The target is a globin from the bacterium Thioalkalivibrio versutus. The site is a mostly helical surface where exposed hydrophobic side chains lie among small polar residues and a few charged ones. The binder is a 119-residue nanobody, numbered sequentially along its chain rather than by an antibody scheme.

Target sequence: MTPPNVESSYRRCCADASFLARFRLALRAADGQVSGIFDPLSARQQEVMLDASIRAALDFSSGDPQGASRVSEMIHVHGRQGRVPVPPALYPVWLESLIQAVRETDPHWSDALERRWRAQLMPAVDMFVELYLSA

Starting nanobody: EVQLVESGGGVVQPGGSLRLSCAASGSISIILLMAWYRQAPGKQRELVALIIGDSYRLSADSVKGRFTISRVNAKDTVYLQMNSLRPEDTALYYCYMRVKVGDDFGKYWGQGTLVTVSS

In silico complex, binder last:
């Protein structure tokens, strides 16, 4: 048995056509403020944006220079003075909604895999929350 | 254990320059963010400048054009070059880093280095 691997889990989830739709719907159902951010976008555009956010967060926590670049732009755009401000309280909602979608779509889901996902995503989540007022 | 040690503070006349340094020690796998904050007497700690990865830099509006954050590749060291210093820059300057140590992520502060700009 191999150790839990978030990259393998992400790949399995993306092979399920419903994954990003589940993520989008869970996020929108969890908090009404999401509607204000997402309503200008088609469902497909929302899913593309959410997928890019997952990729950026995973790459950032792994030290990938492109991940650092993408997370940096997200901090700029979504900060208090950014073009599309995202209230800091929505980042934990983003995280929980993503975890729910992974649980529903990864046939290899386990408690250990969930802990790995949370560990890999928390550096970006914490940073967006902390830097909201500074950006 | 990760420790951050600042140096380079001191007393300088208005218009002068100082360069702050911060060296990180410990078994650091990845440095995700390096920053300088400052706190003047009676004020809240505020961000001065940050660097994410090797290239994205953000500076507070009050120091733009005067202060430059940098890091040396292959070293766990961050610098703050402070030019055209003003009395309102007087503060205790803190180094801040977000790092990965093994599989764990942490946030670390230095002890602070005092910068006094006398008018």
């Amino acid at each position: 048995m191999t150790p839990p691997n978030v990259e393998s889990s992400y790949r399995r989830c993306c092979a399920d056509a419903s994954f990003l739709a589940r993520f989008r719907l869970a996020l929108r159902a969890a908090d009404g403020q999401v509607s204000g951010i997402f309503d200008p976008l088609s469902a497909r555009q929302q899913e593309v944006m959410l997928d890019a956010s997952i990729r950026a967060a995973l790459d950032f926590s792994s030290g990938d220079p492109q991940g650092a670049s993408r997370v940096s732009e997200m901090i700029h755009v979504h900060g208090r003075q950014g073009r599309v401000p995202v209230p800091p309280a929505l980042y934990p909602v983003w995280l929980e909604s993503l975890i729910q979608a992974v649980r529903e779509t990864d046939p290899h889901w386990s408690d250990a895999l969930e802990r790995r996902w949370r560990a890999q995503l928390m550096p970006a989540v914490d940073m967006f929350v902390e830097l909201y007022l500074s950006a | 254990e990760v420790q951050l040690v600042e140096s380079g503070g001191g007393v300088v006349q208005p218009g002068g320059s100082l360069r702050l340094s911060c060296a990180a020690s410990g078994s650091i796998s990845i440095i995700l963010l390096m920053a300088w904050y400052r706190q003047a007497p009676g004020k809240q700690r505020e961000l001065v400048a940050l660097i994410i990865g090797d290239s994205y830099r953000l500076s507070a509006d009050s120091v733009k054009g005067r202060f430059t954050i940098s890091r040396v590749n292959a070293k766990d060291t961050v610098y703050l070059q402070m030019n055209s210093l003003r009395p309102e820059d007087t503060a205790l300057y803190y180094c801040y880093m977000r790092v990965k140590v093994g599989d764990d992520f942490g946030k670390y502060w230095g002890q602070g280095t005092l910068v006094t700009v006398s008018s």

All structures and outcomes here are predictions from a structural model, plausible but never checked by experiment.

In the starting design, the binder's CDR1 lies over target residues F60, S62, G63 and M127, and CDR2 reaches target S72 and L131. CDR3 covers target S61 and P123 and forms salt bridges with target R116 and E130. Every mutation is in the binder, and each variant is built on and compared with the baseline, the highest-ranked design up to that point.

## Variant 1: Y56L

Y56L, in CDR2, ranks lower than the starting design and is dropped. The binder's tyrosine rests against target S72, and the leucine does the same. The swap trades a flat ring with a hydroxyl for a branched, nonpolar group, but the contact partner is unchanged, so the contacts do not explain the decline.

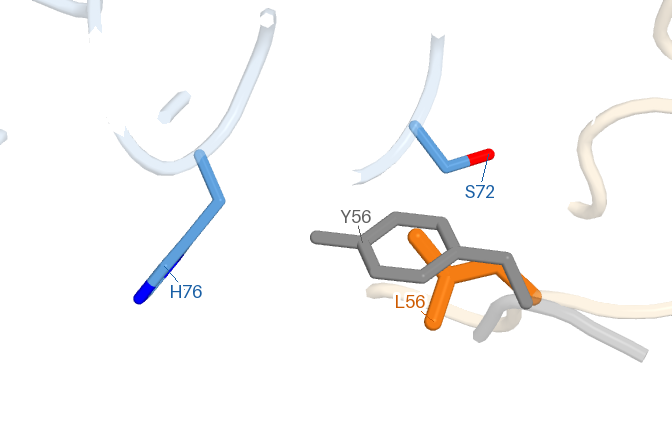
Y56L beside target S72 and H76, with the old side chain in gray, the new one in orange and target residues in blue. Throughout, dashed lines are the polar contacts of just the one model drawn; some don't hold up in repeat predictions, and the text doesn't count them.

## Variant 2: L33Y, L50F, I52P and S55D

Combining L33Y in CDR1 with L50F, I52P and S55D in CDR2 gives a variant that ranks higher and becomes the baseline. Binder Y33 keeps the leucine's contact with target M127 and adds target F60. Binder F50 keeps target L131 and adds M127. Position 52 only grazes the target as either isoleucine or proline, and position 55 makes no lasting contact before or after.

Elsewhere, binder L32 gains target S61 and P123, and the binder's framework residue Y37 gains a hydrogen bond to target E130. Binder I30 loses target S62, and binder R98 gives up its close packing against target D126 and M127. The larger rings plausibly cover the hydrophobic patch better, but with the mutations made together, none can be credited alone.

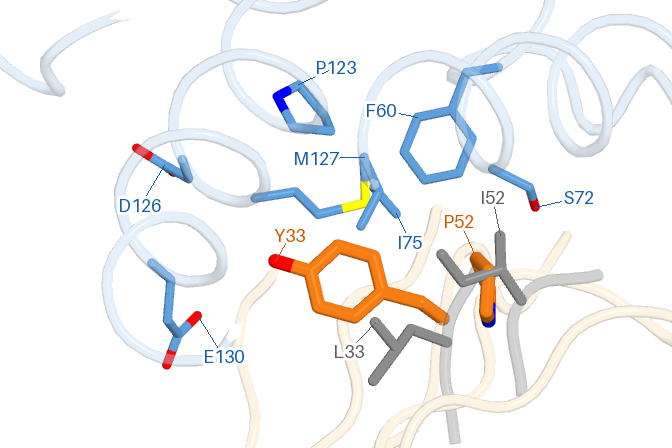
L33Y and I52P, with target residues including F60, S72, M127 and E130.

## Variant 3: I30P, Y56R, K100S and F105I

With I30P, Y56R, K100S and F105I together, the design ranks far lower and is discarded. In the baseline, binder I30 touches target G63, binder Y56 lies along target S72, I75 and H76, and binder K100 just brushes target S61. Binder F105 sits against target S61, A119, Q120 and P123.

The model cannot place this variant reliably, so there are no new contacts to read. It loses two aromatic rings and puts a backbone-constraining proline in CDR1, and any of the changes could contribute.

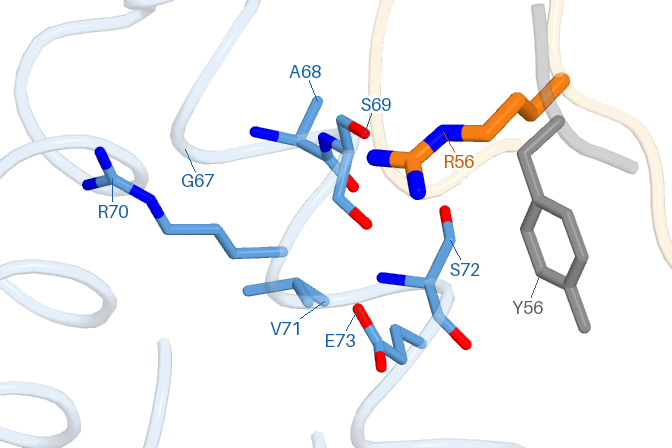
Y56R near target A68, S69 and S72, with the variant laid onto the baseline's pose.

## Variant 4: F105K

F105K, in CDR3, also ranks far lower, leaving the baseline in place. The binder's phenylalanine covers target S61, A119, Q120 and P123, whereas the lysine variant has no dependable docked position. A flexible, charged chain is probably a poor substitute for a ring on this uncharged patch, and nearby target R116 may repel it.

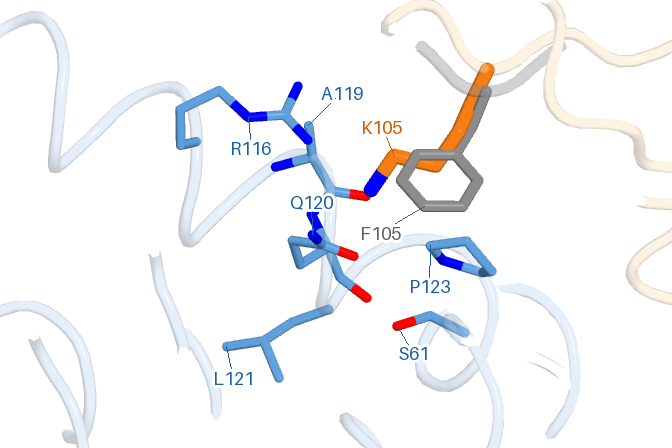
F105K, overlaid on the baseline's pose, among target S61, R116, A119, Q120 and P123.

## Variant 5: F105V

The F105V variant ranks lower and is not kept. Valine holds on to target P123 but no longer reaches S61, A119 or Q120. Around it, binder Y33 and Y96 replace binder Y37 as hydrogen-bond partners of target E130, binder F50 gains target I75, and binder D103 loses its backbone hydrogen bond to target R116.

Taken with the lysine result, this suggests that position 105 needs a broad side chain as well as a largely nonpolar one.

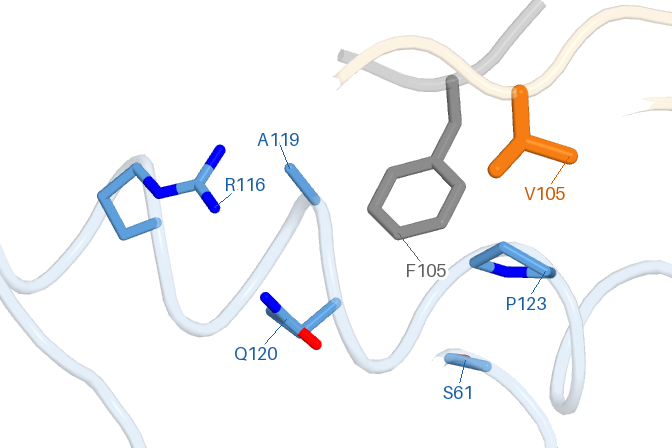
F105V facing target S61, A119, Q120 and P123.

## Variant 6: L32N

L32N, in CDR1, ranks far below the baseline and is set aside. The binder's leucine fits against target S61 and P123. Asparagine instead touches target F60 and hydrogen-bonds to the backbone of F60 and S61, while binder I30 regains target S62.

The new hydrogen bonds evidently do not make up for what is lost. A likely reason is that an amide must shed water to enter the interface, and it leaves target P123 without the leucine's nonpolar cover.

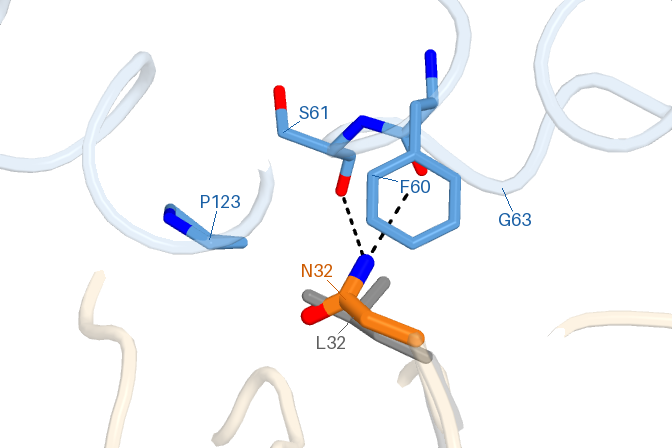
L32N next to target F60, S61, G63 and P123.

## Variant 7: Y56G

Y56G ranks about level with the baseline, which keeps its tyrosine. That ring lies along target S72, I75 and H76, while glycine retains only a faint contact with S72.

Losing the whole side chain at so little cost suggests that these contacts contribute less than their extent implies. Glycine's backbone freedom might also compensate, though the contacts cannot show this.

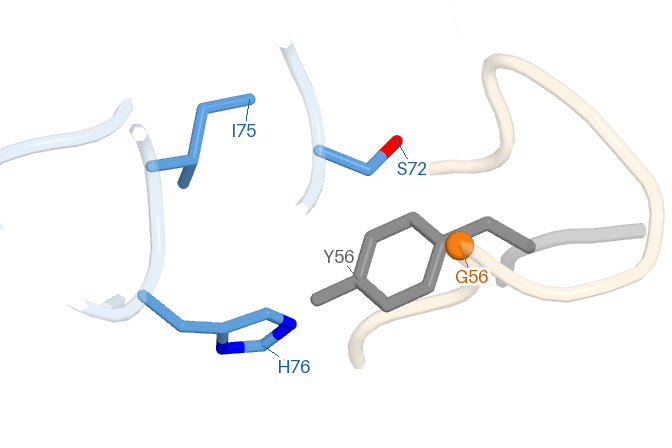
Y56G opposite target S72, I75 and H76.

## Variant 8: R98Q

Making R98Q in CDR3 yields a design that ranks far lower, so the arginine stays. In this baseline, binder R98 rests on target P123 and forms a salt bridge with target D126. Glutamine keeps the P123 contact but has no charge to pair with the aspartate.

Binder Y37 also loses its packing against target E130, and binder D104 loses a salt bridge with target R116, although binder F50 gains target I75. The missing charge pair at position 98 is the most direct explanation, with the nearby losses perhaps adding to it.

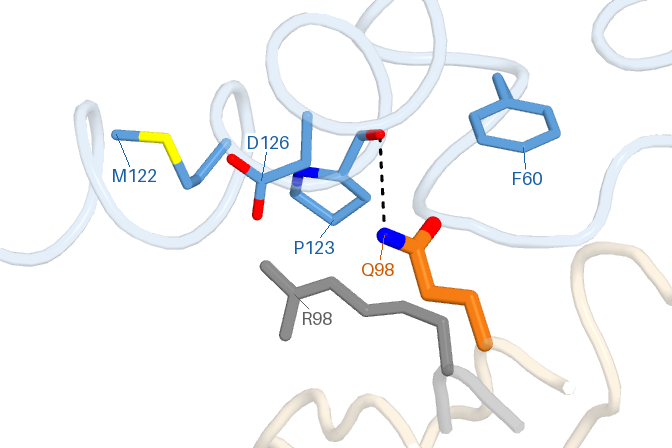
R98Q with target F60, M122, P123 and D126.

## Variant 9: L32F, L58R, D103E and K107F

The combination of L32F, L58R, D103E and K107F ranks far lower and is abandoned. Beforehand, binder L32 contacts target S61 and P123, and binder L58 skims target A135. Binder D103 makes a backbone hydrogen bond to target R116, and binder K107 forms a salt bridge with target D126.

The variant's placement is too uncertain to assign contacts. Removing a positive partner of target D126 may hurt, as may crowding a ring into the leucine's space at position 32, but neither effect is isolated.

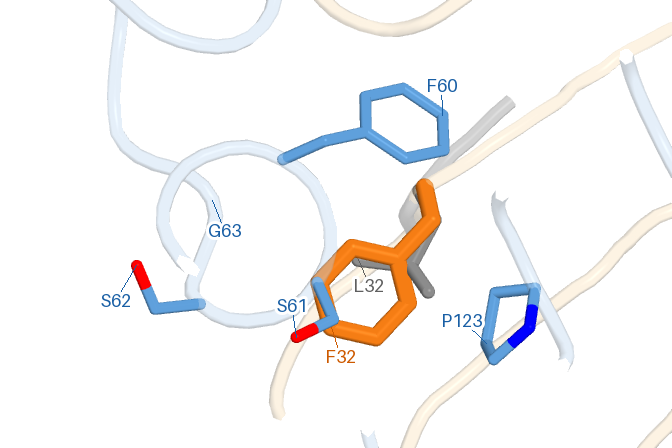
L32F near target F60, S61 and P123, with the variant superimposed on the baseline's pose.

## Variant 10: R98T

R98T ranks lower and is not carried forward. The short threonine loses the salt bridge to target D126 and hardly reaches target P123. Like glutamine, it is polar but neutral, which supports the idea that the binder needs a positive charge here. The contacts leave it unclear why threonine costs less than glutamine.

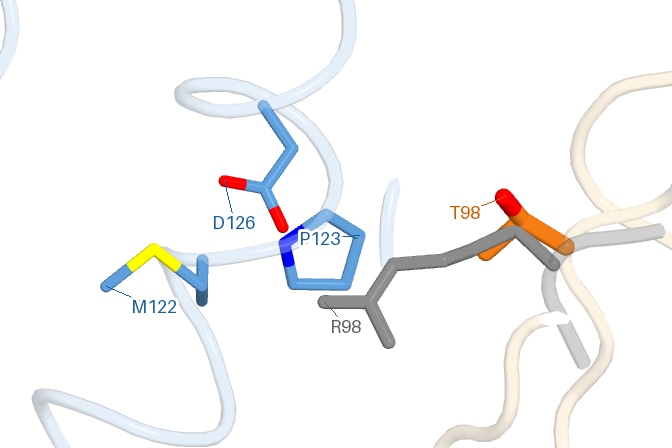
R98T beside target M122, P123 and D126.

## Variant 11: F105Y

F105Y ranks higher and takes over as the baseline. Tyrosine preserves the phenylalanine's contacts with target S61, A119, Q120 and P123, and it adds a hydrogen bond to the backbone of S61.

The two residues differ only by a hydroxyl, so that bond is the likely source of the gain. Unlike L32N, this mutation adds a polar contact while keeping the nonpolar surface already in use.

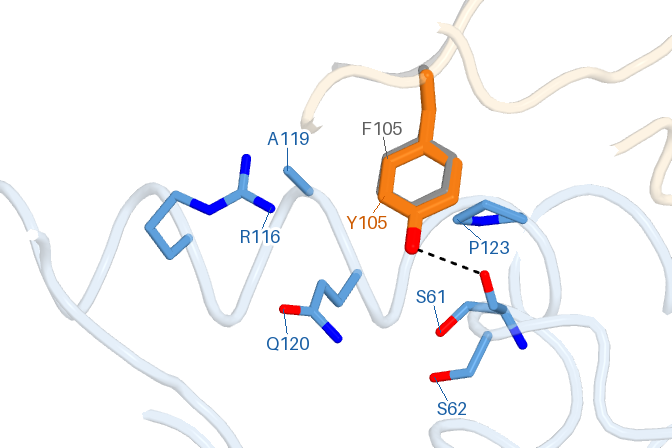
F105Y among target S61, A119, Q120 and P123.

## Variant 12: Y56K

With Y56K the design ranks lower, and the tyrosine is retained. Lysine still meets target S72 but loses I75 and H76, while binder D54 picks up target A68 and binder L58 picks up target L131.

The lost contacts are not a sufficient explanation, because glycine gave them up without a clear penalty. Leucine and lysine may each bring a cost of their own, such as an awkward fit, which glycine avoids.

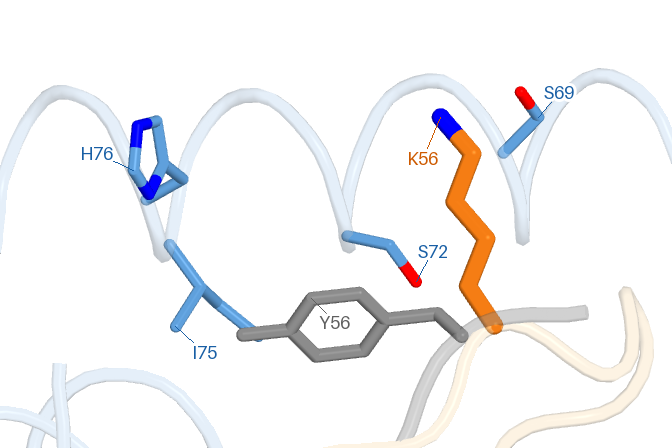
Y56K near target S69, S72, I75 and H76.

## Variant 13: P52Q

The CDR2 mutation P52Q ranks higher, making this variant the new baseline. The binder's proline sits at the edge of contact with target F60, A68 and S72. Glutamine reaches far enough to settle against F60 and A68, and it hydrogen-bonds to S72 and to the backbone of A68. Binder Y33 loses its own contact with target F60.

Glutamine seems to suit this mixed surface, offering a short nonpolar stem and an amide tip that finds polar partners. It also replaces a residue that made little contact, so there is little to lose.

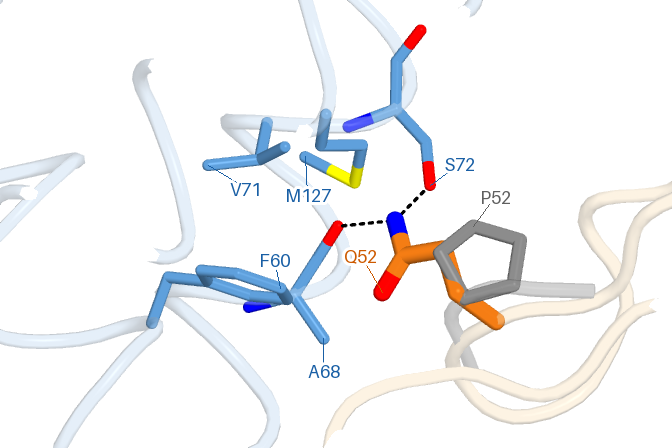
P52Q with target F60, A68, V71, S72 and M127.

## Variant 14: R98Q

Applied to the updated baseline, R98Q again ranks far lower and is rejected. The arginine's contact with target P123 and its salt bridge with target D126 both disappear, and the glutamine hydrogen-bonds to target E130 instead.

Binder Y33 and Y96 also bond to target E130, and binder K100 bonds to the backbone of target S61 as binder Y105 loses that interaction. Binder Y37 and Y56 lose their packing against target E130 and I75, respectively. Neutral hydrogen bonds in this region appear unable to stand in for the charge pair.

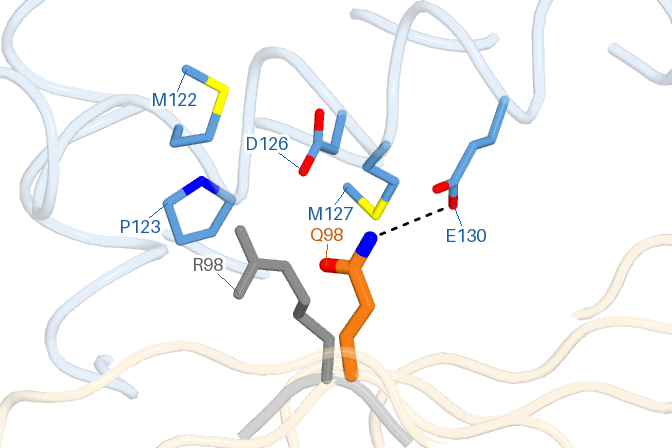
R98Q near target P123, D126, M127 and E130.

## Variant 15: L58P

L58P, in CDR2, ranks far lower, and the baseline stands. The binder's leucine lies against target S134 and A135 at the end of the target chain, whereas proline loses both and only grazes target L131. Proline also lacks a backbone NH and could distort the strand it sits in, so the decline may reflect the binder's shape as well as the lost contacts.

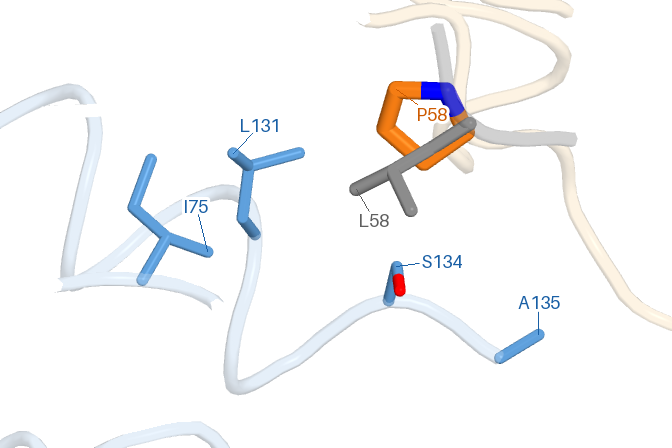
L58P with target I75, L131, S134 and A135.

## The final design

The best design overall is variant 13, which ranks far higher than the start and has a confidently predicted interface. Relative to the starting nanobody it carries L33Y, L50F, I52Q (by way of proline), S55D and F105Y.

Final nanobody: EVQLVESGGGVVQPGGSLRLSCAASGSISIILYMAWYRQAPGKQRELVAFIQGDDYRLSADSVKGRFTISRVNAKDTVYLQMNSLRPEDTALYYCYMRVKVGDDYGKYWGQGTLVTVSS

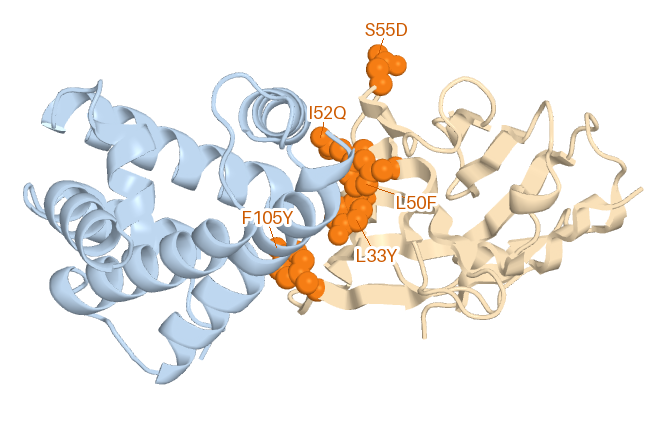
The final complex, with the target in pale blue, the binder in pale orange and the side chains that differ from the start as orange spheres.

## What the target favors

The predictions favor a binder that surrounds target P123 with nonpolar surface and meets target D126 with positive charge. Binder position 105 does best with an aromatic ring, preferably tyrosine, which can also bond to the backbone of target S61. Position 32 prefers leucine to asparagine, and position 98 prefers arginine to either neutral replacement tried. Binder K107 also pairs with target D126, although it is never tested alone.

At binder position 52, the predictions favor glutamine, which reaches target F60, A68 and S72. Binder Y33 and F50 cover target M127 and L131 and are reasonable to keep, though their support comes only from a combined variant. Binder L58 lies against the target's final residues, and binder Y37 hydrogen-bonds to target E130. Position 56 accepts tyrosine or glycine about equally.

The changes to avoid, on these predictions, are a small or positively charged side chain at binder position 105, loss of the charge at 98, proline at 58, and leucine or lysine at 56. New hydrogen bonds are favored when they add to existing packing, and disfavored when they come at the price of a well-placed hydrophobic contact or the salt bridge to target D126.